Interviewer: We start with a nanobody against a molybdenum cofactor synthesis domain-containing protein from Micrococcales.

The target is: MGGVGAARFGAGRSAAVVVVSTPTARGLEDDRSGPRLVEWLRACGYECPSPRYAEDGGPVGDVLRELLGGGADSDGDAQRAPRVVVTTGGTGLNLADLTPQVTEALLDRQTPGIMHALWTAGLQSTPTAVMSQGVAGVAGTAFVVNLPGSTGGVRDGIAVLTPLLPHIQAQLEDCGEPPAL

The starting nanobody is: QVQLVESGGGLVQPGGSLRLSCAASGFEESGLIILEMGWFRQAPGQGLEAVAAITRSGDSTYYADSVKGRFTISRDNSKNTLYLQMNSLRAEDTAVYYCAAATILSEGPNSDYDYWGQGTLVTVSS

Predicted structure:
């Protein structure tokens, strides 16, 4: 796996990060996962604004709908719609953890193999990694993935997704082979 | 190779100020992109405490509640150097301060930060 600075596969494209806050957590100002994901996507070449913050359930669903539908009014300007949308948080087993369900409702297709890779990476550190209930998949030309809220889960996500994103993007854009990694 | 080197520690009276520096080197040559840098501290007999962090772009900062309003983290990307300006120092700020970096390519299962300096001692004596 090469350095991201050698291959800026996100150039000319945008990405978005959504941070899920729970009703019992006041971690918006203490959030370290969202900013790290934004810096990662920027390092890959994407135009990526600061994280969007939303409460789990309906509010997260609303943000995801906005992001995935927001480019529909552009005259084919792919740079306005994100190619990659990453969520962090809301993937546990608590009744308030609804991010996978609201995300799944928006996907055209799921990519369960990518979730398997994420769980496999997490298992190297802790057996509880499989308790994160995220989904990953495709909505239009966007790839959407749920990551755990922990900085360890984010680190694993970055490691797994970095080599995959150029291939996913190329397939969704139907534009040939991605840059070498 | 990859190095984080802290400086600027020392002895200071309560209410005083210190500026810590951390020079990062070898990362680019090793193909490592730093996404975030931070300061951590450990007082004698205590666990490690995150003090402050700043993203690669500088767009986002974090401060522990115990230091908000008194400490300022910053970085100089041209020198690849991280700073911690510590004002209004208190006895409870006495600790070894560590610089740390989180990168896009982790060397193995660790905490949030993959690379660590050796630390610099700050003593605030009344």
């Amino acid at each position: 796996m090469g350095g991201v600075g050698a291959a800026r596969f996100g150039a000319g494209r945008s990405a978005a990060v959504v941070v899920v806050s729970t009703p019992t957590a006041r971690g918006l100002e203490d959030d370290r996962s969202g900013p790290r994901l934004v810096e990662w996507l920027r390092a890959c070449g994407y135009e990526c604004p600061s994280p969007r913050y939303a409460e789990d359930g309906g509010p997260v669903g609303d943000v995801l709908r906005e992001l995935l539908g927001g480019g529909a009014d552009s005259d084919g300007d792919a740079q306005r719609a994100p190619r990659v949308v990453v969520t962090t948080g809301g993937t546990g087993l608590n009744l308030a953890d609804l991010t996978p369900q609201v995300t799944e409702a928006l996907l055209d297709r799921q990519t369960p193999g990518i979730m398997h890779a994420l769980w496999t990476a997490g298992l190297q550190s802790t057996p509880t990694a499989v308790m994160s209930q995220g989904v990953a998949g495709v909505a239009g030309t966007a790839f959407v993935v749920n990551l755990p809220g922990s900085t360890g889960g984010v680190r694993d996500g970055i490691a797994v997704l970095t080599p995959l994103l150029p291939h996913i993007q190329a397939q969704l854009e139907d534009c040939g082979e991605p840059p070498a990694l | 190779q990859v190095q984080l080197v802290e400086s600027g520690g020392g002895l200071v009276q309560p209410g005083g100020s210190l500026r810590l520096s951390c020079a990062a080197s070898g990362f680019e040559e090793s193909g490592l992109i730093i996404l975030e840098m931070g300061w951590f501290r450990q007082a004698p007999g205590q666990g490690l405490e995150a003090v402050a962090a700043i993203t690669r772009s500088g767009d986002s900062t974090y401060y522990a509640d115990s230091v908000k309003g008194r400490f300022t983290i910053s970085r100089d990307n041209s020198k690849n150097t991280l700073y911690l300006q510590m004002n209004s120092l208190r006895a409870e700020d006495t600790a070894v301060y560590y610089c740390a970096a989180a990168t896009i390519l982790s060397e193995g299962p660790n905490s949030d930060y993959d690379y660590w300096g050796q630390g610099t001692l700050v003593t605030v004596s009344s």

How does it sit?

Designer: Mostly against a target helix carrying R32, R36, E39, W40 and R42. In CDR1, binder E36 forms salt bridges with target R32 and R36, and binder L35 lies against target R36, E39 and W40. CDR2 meets target E39 and R42, while CDR3 reaches a second helix at target T151, R155 and I158. Numbering runs sequentially along each chain, without an antibody scheme. All the structures and outcomes here are computed rather than measured.

Interviewer: What does Y62W do in the binder's CDR2?

Designer: It is predicted to be harmless, with no gain. Either aromatic ring rests against target R32, so the larger one seems to add little. Y62 stays.

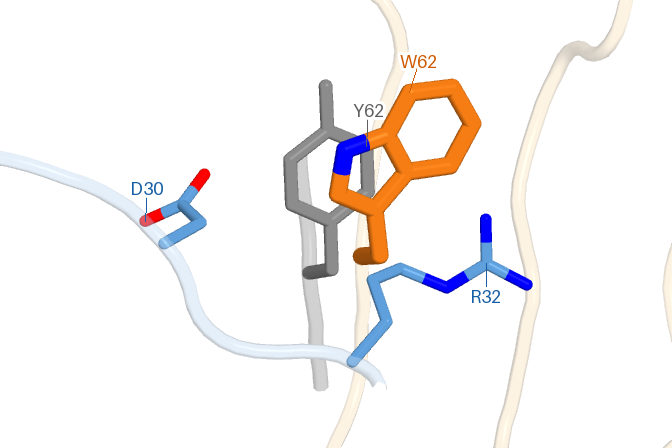
Y62W beside target D30 and R32, with the old side chain gray, the new one orange and target residues blue. Dashes in these pictures mark polar contacts in a single prediction; the discussion ignores those that don't recur across predictions.

Interviewer: And D59T/S60Y/N110T?

Designer: Predicted affinity falls. Originally, D59 pairs with target R42, S60 touches target P35, and N110 makes a backbone hydrogen bond to target R155. The mutant cannot be placed reliably, so lost charge pairing and crowding by tyrosine are only possible explanations.

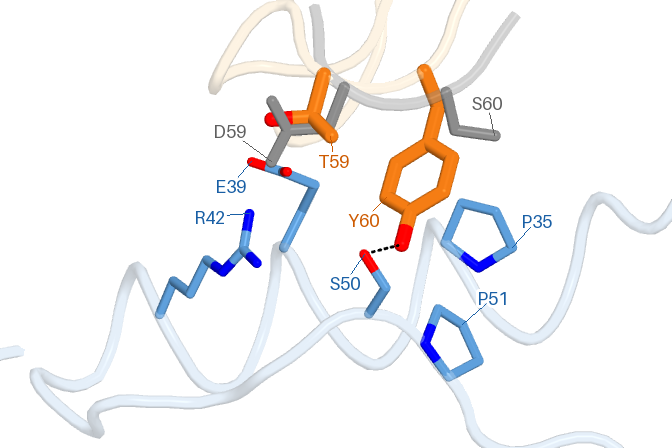
S60Y and D59T near target P35, E39 and R42.

Interviewer: What about D59S/S111Q?

Designer: That mutant is predicted to bind much more weakly, and its position is uncertain. It also removes the acid facing target R42, but S111, which has a backbone hydrogen bond to target R155, changes too. Neither mutation can take the blame alone.

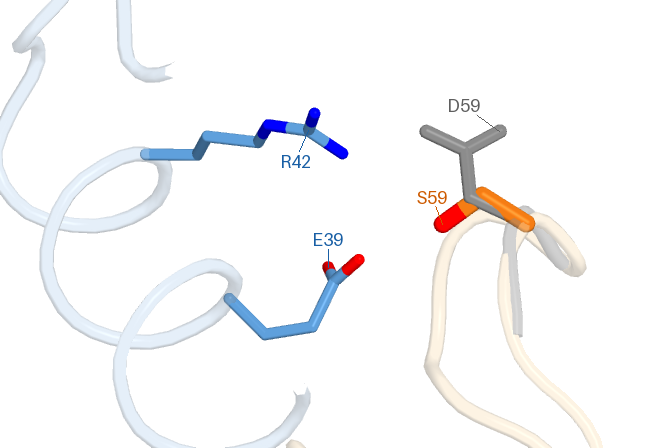
D59S laid onto the earlier pose, with target E39 and R42.

Interviewer: How does E36L/S57Y/Y113L fare?

Designer: It is expected to hurt badly. Leucine cannot replace E36's salt bridges, and tyrosine may not fit where the small S57 hydrogen-bonds to target E39 and R42. Y113 only grazes target R32 and R36 beforehand. No dependable arrangement emerges to show the new contacts.

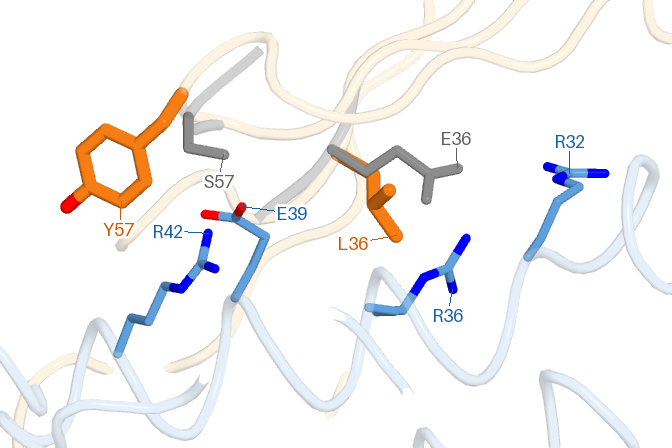
S57Y and E36L laid onto the earlier pose, with target R32, R36, E39 and R42.

Interviewer: What happens with T55Y/R56L?

Designer: Predicted affinity falls steeply. T55 normally sits against target E39, and R56 against target A43. A large ring replacing threonine could crowd the helix, though the mutant's placement is too uncertain to confirm that.

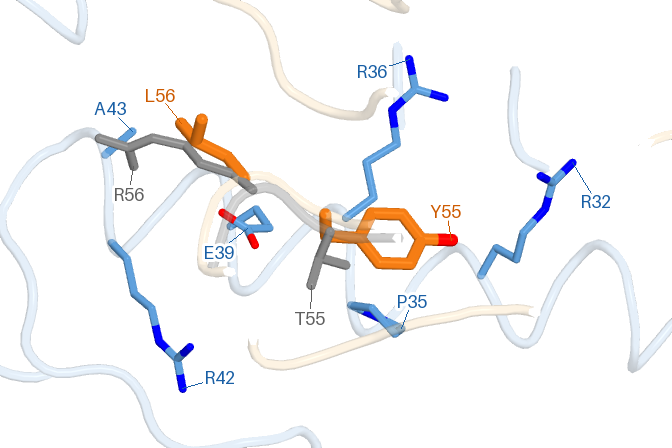
T55Y and R56L near target P35, E39 and A43.

Interviewer: And S57N by itself?

Designer: It is predicted to be very harmful, leaving no clear binding position. Serine bonds to target E39 through both backbone and side chain, and also to target R42. Asparagine is polar too, so I infer that this spot depends on serine's size and geometry.

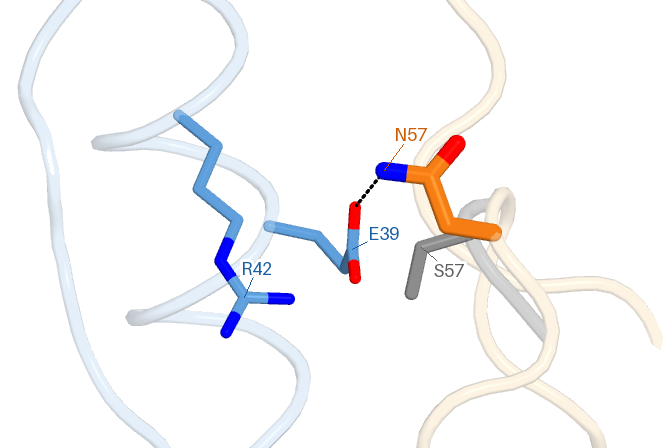
S57N beside target E39 and R42.

Interviewer: In CDR3, what does L105G/S106G/E107R do?

Designer: Predicted affinity rises, making this the best design so far. E107 has no steady contact, whereas R107 forms a salt bridge with target D156 and lies along target R155, despite their like charges. Position 106 goes from brushing R155 to making a backbone hydrogen bond with it, while 105 has no lasting contact either way. The glycines may let the loop settle closer, but the contributions cannot be separated. All three carry forward.

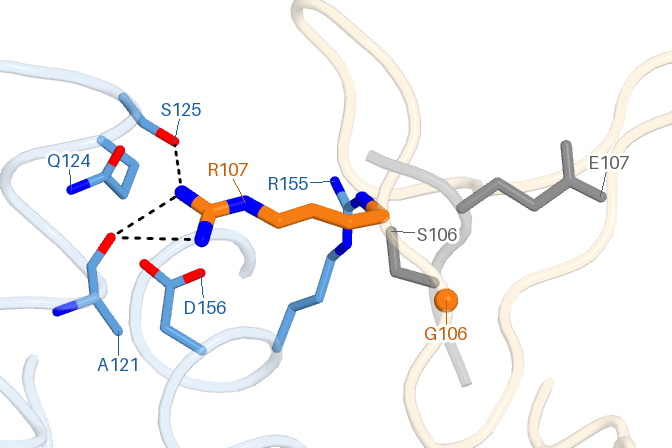
E107R and S106G near target S125, R155 and D156.

Interviewer: Building on that, what about L35W/Y62L/A102E?

Designer: It is a far poorer predicted binder, with no trustworthy placement. Tryptophan may be too large for L35's place beside target W40, and Y62L removes the ring against target R32. A102E adds bulk and charge where alanine just skims target R36. Any of these could contribute.

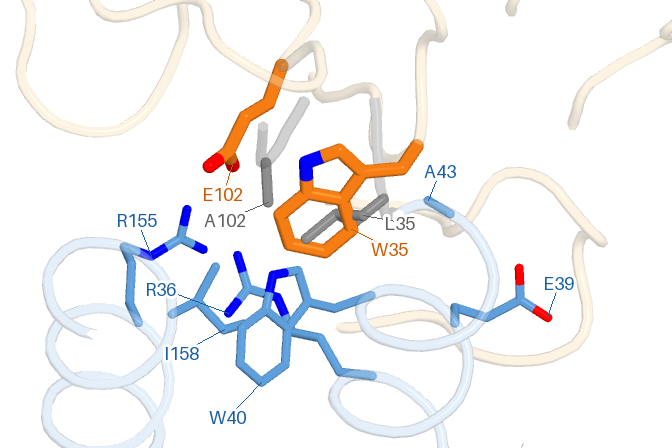
L35W and A102E near target R36, E39, W40 and R155.

Interviewer: And I33M/E36K/A102W?

Designer: Predicted affinity falls sharply. I33 normally touches target V4 and A43, and both E36 and A102 face target R36. Lysine would put a positive charge among the target's arginines, and tryptophan could crowd them. That is inference, since the new contacts are unresolved.

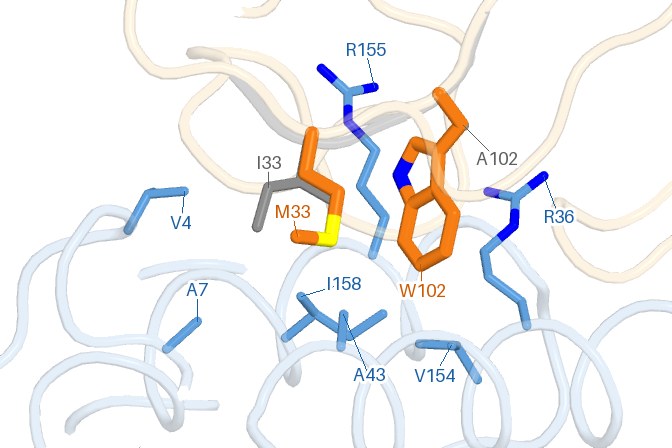
I33M and A102W laid onto the earlier pose, with target V4, R36 and A43.

Interviewer: How about E36S/R56Q?

Designer: This is also expected to hurt greatly, and the binder finds no convincing position. R56 only brushes target E39 and A43 in the best design so far, so I suspect the loss of E36's salt bridges, though the pair does not isolate it.

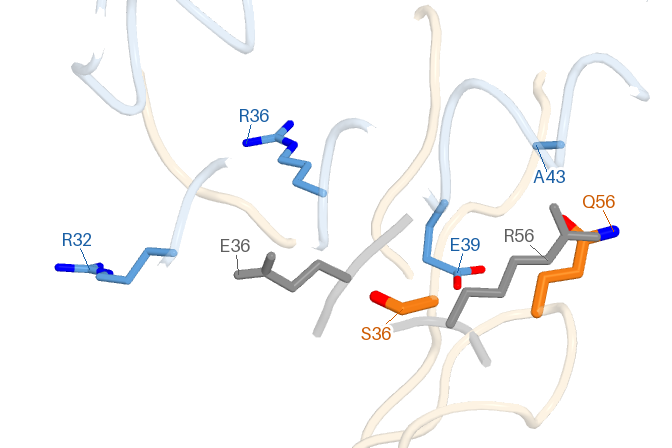
R56Q and E36S with target R32, R36, E39 and A43.

Interviewer: What comes of S60T/D112T/D114R?

Designer: The mutant is predicted to bind far more weakly. Beforehand, S60 touches target P35, D112 hydrogen-bonds to target R36, T151 and G152, and D114 pairs with target R155. The new arrangement is uncertain, but removing acids and adding arginine plausibly suits this positive patch poorly.

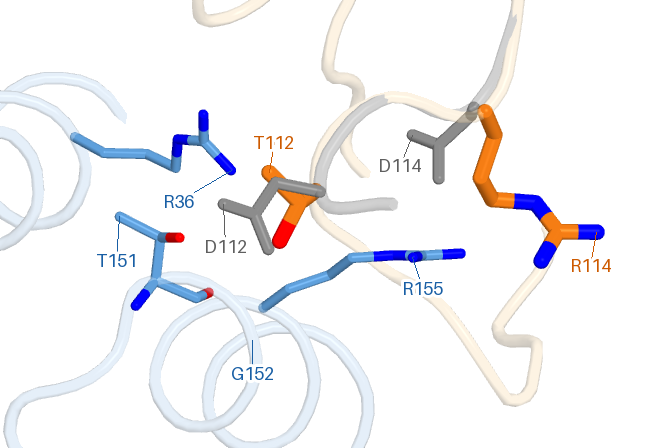
D112T and D114R laid onto the earlier pose, with target R36, T151, G152 and R155.

Interviewer: And R56K alone?

Designer: Predicted affinity is about unchanged. Arginine lightly touches target E39 and A43, while lysine keeps the charge and a glancing contact with E39. The best design so far stays as it is.

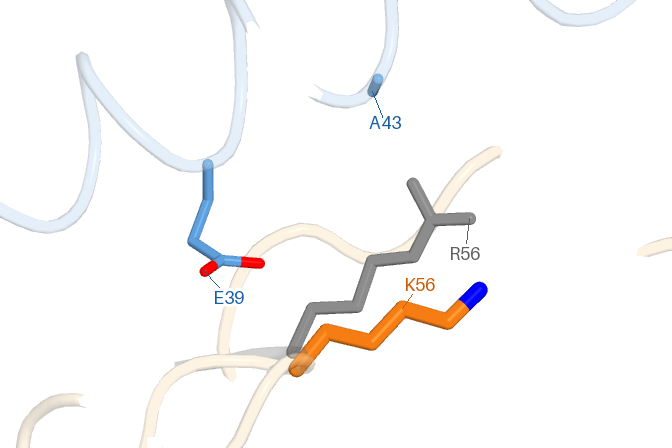
R56K beside target E39 and A43.

Interviewer: What about R56K/Y113F?

Designer: The pair is predicted to be helpful, and both carry forward. K56 now rests against target E39. Position 113 loses its hydroxyl and its hydrogen bond to target R32, and only grazes target R36, while binder D112 gains a salt bridge to that arginine. Since R56K alone is neutral, Y113F seems to matter, by itself or with lysine, perhaps by letting the nearby charges rearrange.

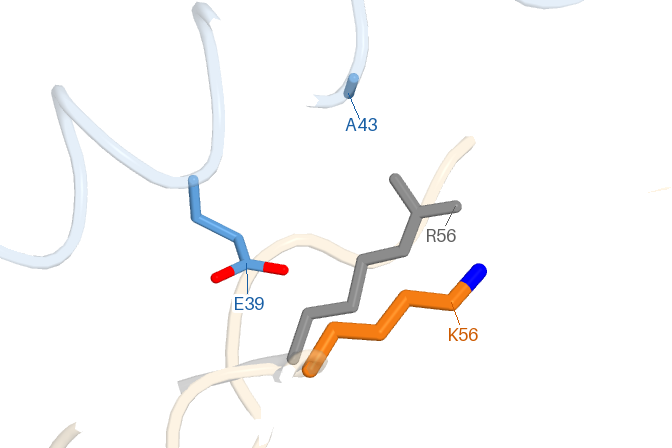
R56K from the paired mutant, with target E39 and A43.

Interviewer: From there, what does L35V/F113V do?

Designer: It gives a poorer predicted binder. V35 keeps leucine's contact with target E39 but loses target W40, and V113 no longer reaches target R36. Valine seems too short at one or both sites, even though binder S57 regains a hydrogen bond to target R42.

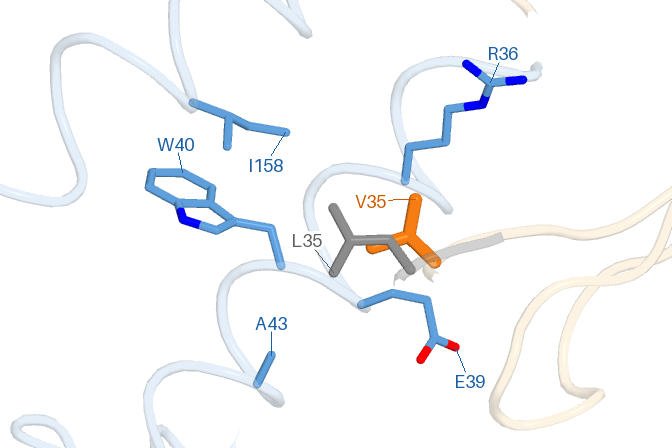
L35V near target R36, E39 and W40.

Interviewer: And S57I/N110D/S111R?

Designer: Predicted affinity falls a long way, and the binder shifts. I57 keeps the backbone bond to target E39 but loses the side-chain one. D110 gains a backbone bond to target R155, while R111 gives up its own and lies against target S125. Losing S57's hydroxyl is a plausible cause, consistent with S57N, though the CDR3 mutations may contribute.

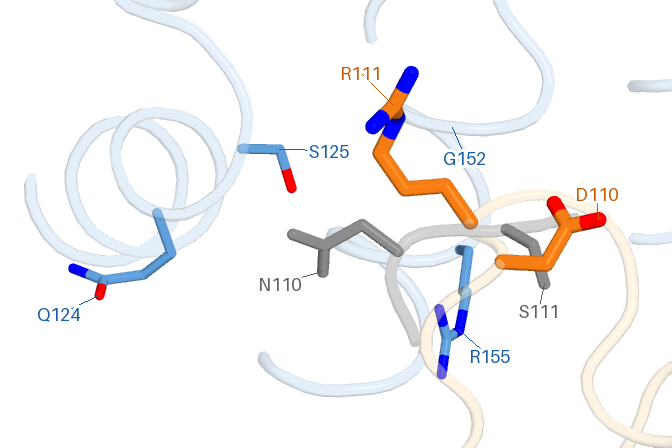
S111R and N110D near target S125, G152 and R155.

Interviewer: How does K56Q/N110H compare?

Designer: It is predicted to be harmless but no better, so it is not kept. Glutamine touches target E39 as lysine does, suggesting that the charge at 56 is dispensable. Neither residue at 110 has a steady target contact.

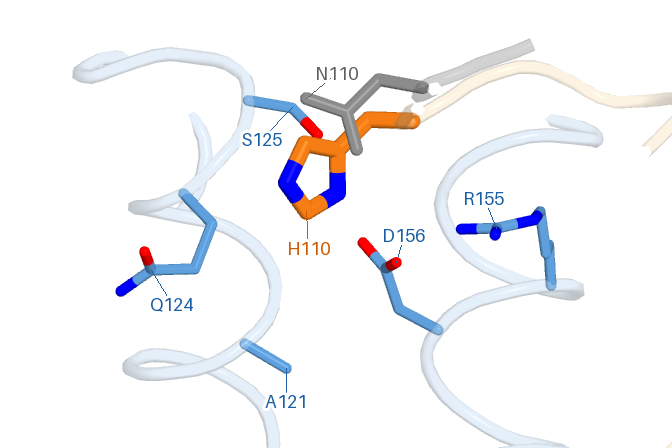
N110H with target Q124, S125, R155 and D156.

Interviewer: What about G31N/E36A?

Designer: That is predicted to be very harmful. A36 still touches target R36 but cannot form the salt bridge, and N31 loses glycine's faint contacts with target G2 and G3. Every mutant replacing binder E36 fares much worse, which points to its charge, although each carries other mutations.

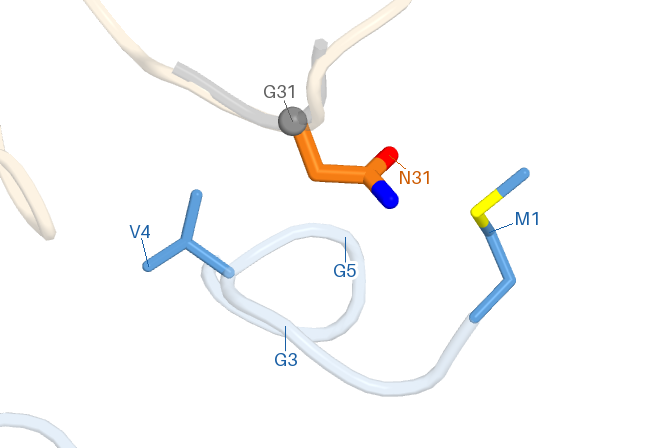
G31N near target G3, V4 and G5.

Interviewer: And T103V?

Designer: It is predicted to bind more tightly, and it is kept. Valine swaps threonine's hydroxyl for a methyl group, but neither residue steadily touches the target, so the contacts do not explain the gain.

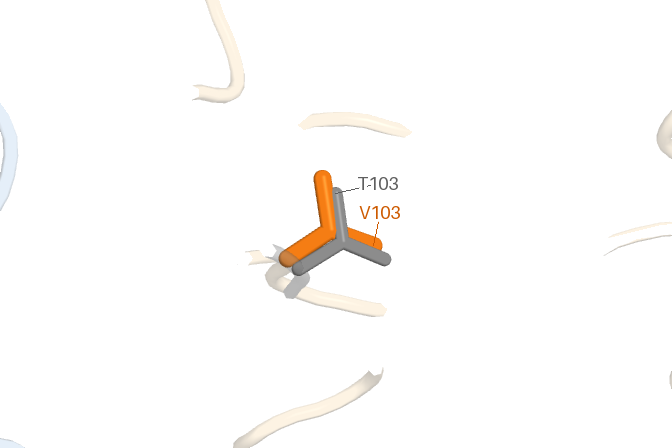
T103V, with no target residue close enough to be drawn.

Interviewer: Which design is best overall?

Designer: The one carrying R56K/T103V/L105G/S106G/E107R/Y113F, a far better predicted binder than the start, with a confidently modelled interface.

Its sequence is: QVQLVESGGGLVQPGGSLRLSCAASGFEESGLIILEMGWFRQAPGQGLEAVAAITKSGDSTYYADSVKGRFTISRDNSKNTLYLQMNSLRAEDTAVYYCAAAVIGGRGPNSDFDYWGQGTLVTVSS

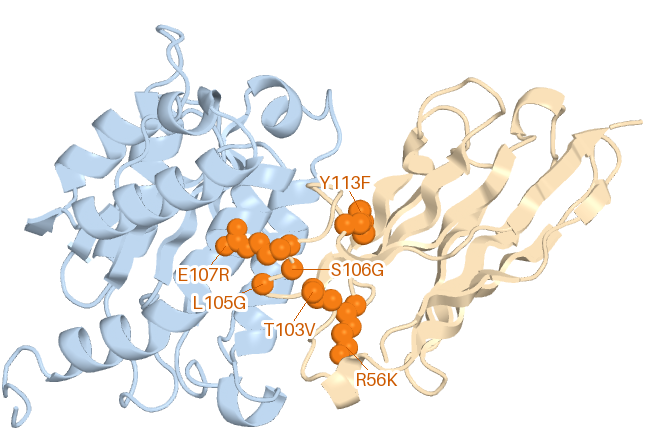
The whole final complex, with the target pale blue, the binder pale orange and side chains that differ from the start as orange spheres.

Interviewer: So what does this target want from a binder?

Designer: The predictions favor acids facing its arginines: binder E36 and D112 against target R32 and R36, and binder D59 against target R42. They favor a small serine at binder 57 to hydrogen-bond with target E39. Around these polar contacts, medium-sized hydrophobic side chains fit, with binder L35 and I104 against target W40 and binder I33 against target V4. An aromatic ring at binder 62 covers target R32, and framework K68 pairs with target D30.

The room for predicted improvement lies mainly in CDR3, with valine at 103, phenylalanine at 113 alongside K56, and a glycine-rich loop offering its backbone to target R155. In the final model that bond comes from binder G108, and R107's salt bridge is no longer among the main contacts, so the loop's shape may matter more than that pairing.

Binder positions 56 and 110 tolerate some variety. The predictions argue against enlarging S57 and, less certainly because those mutations come in combinations, against removing the interface acids, adding bulk at 55 or 102, or changing the size of L35.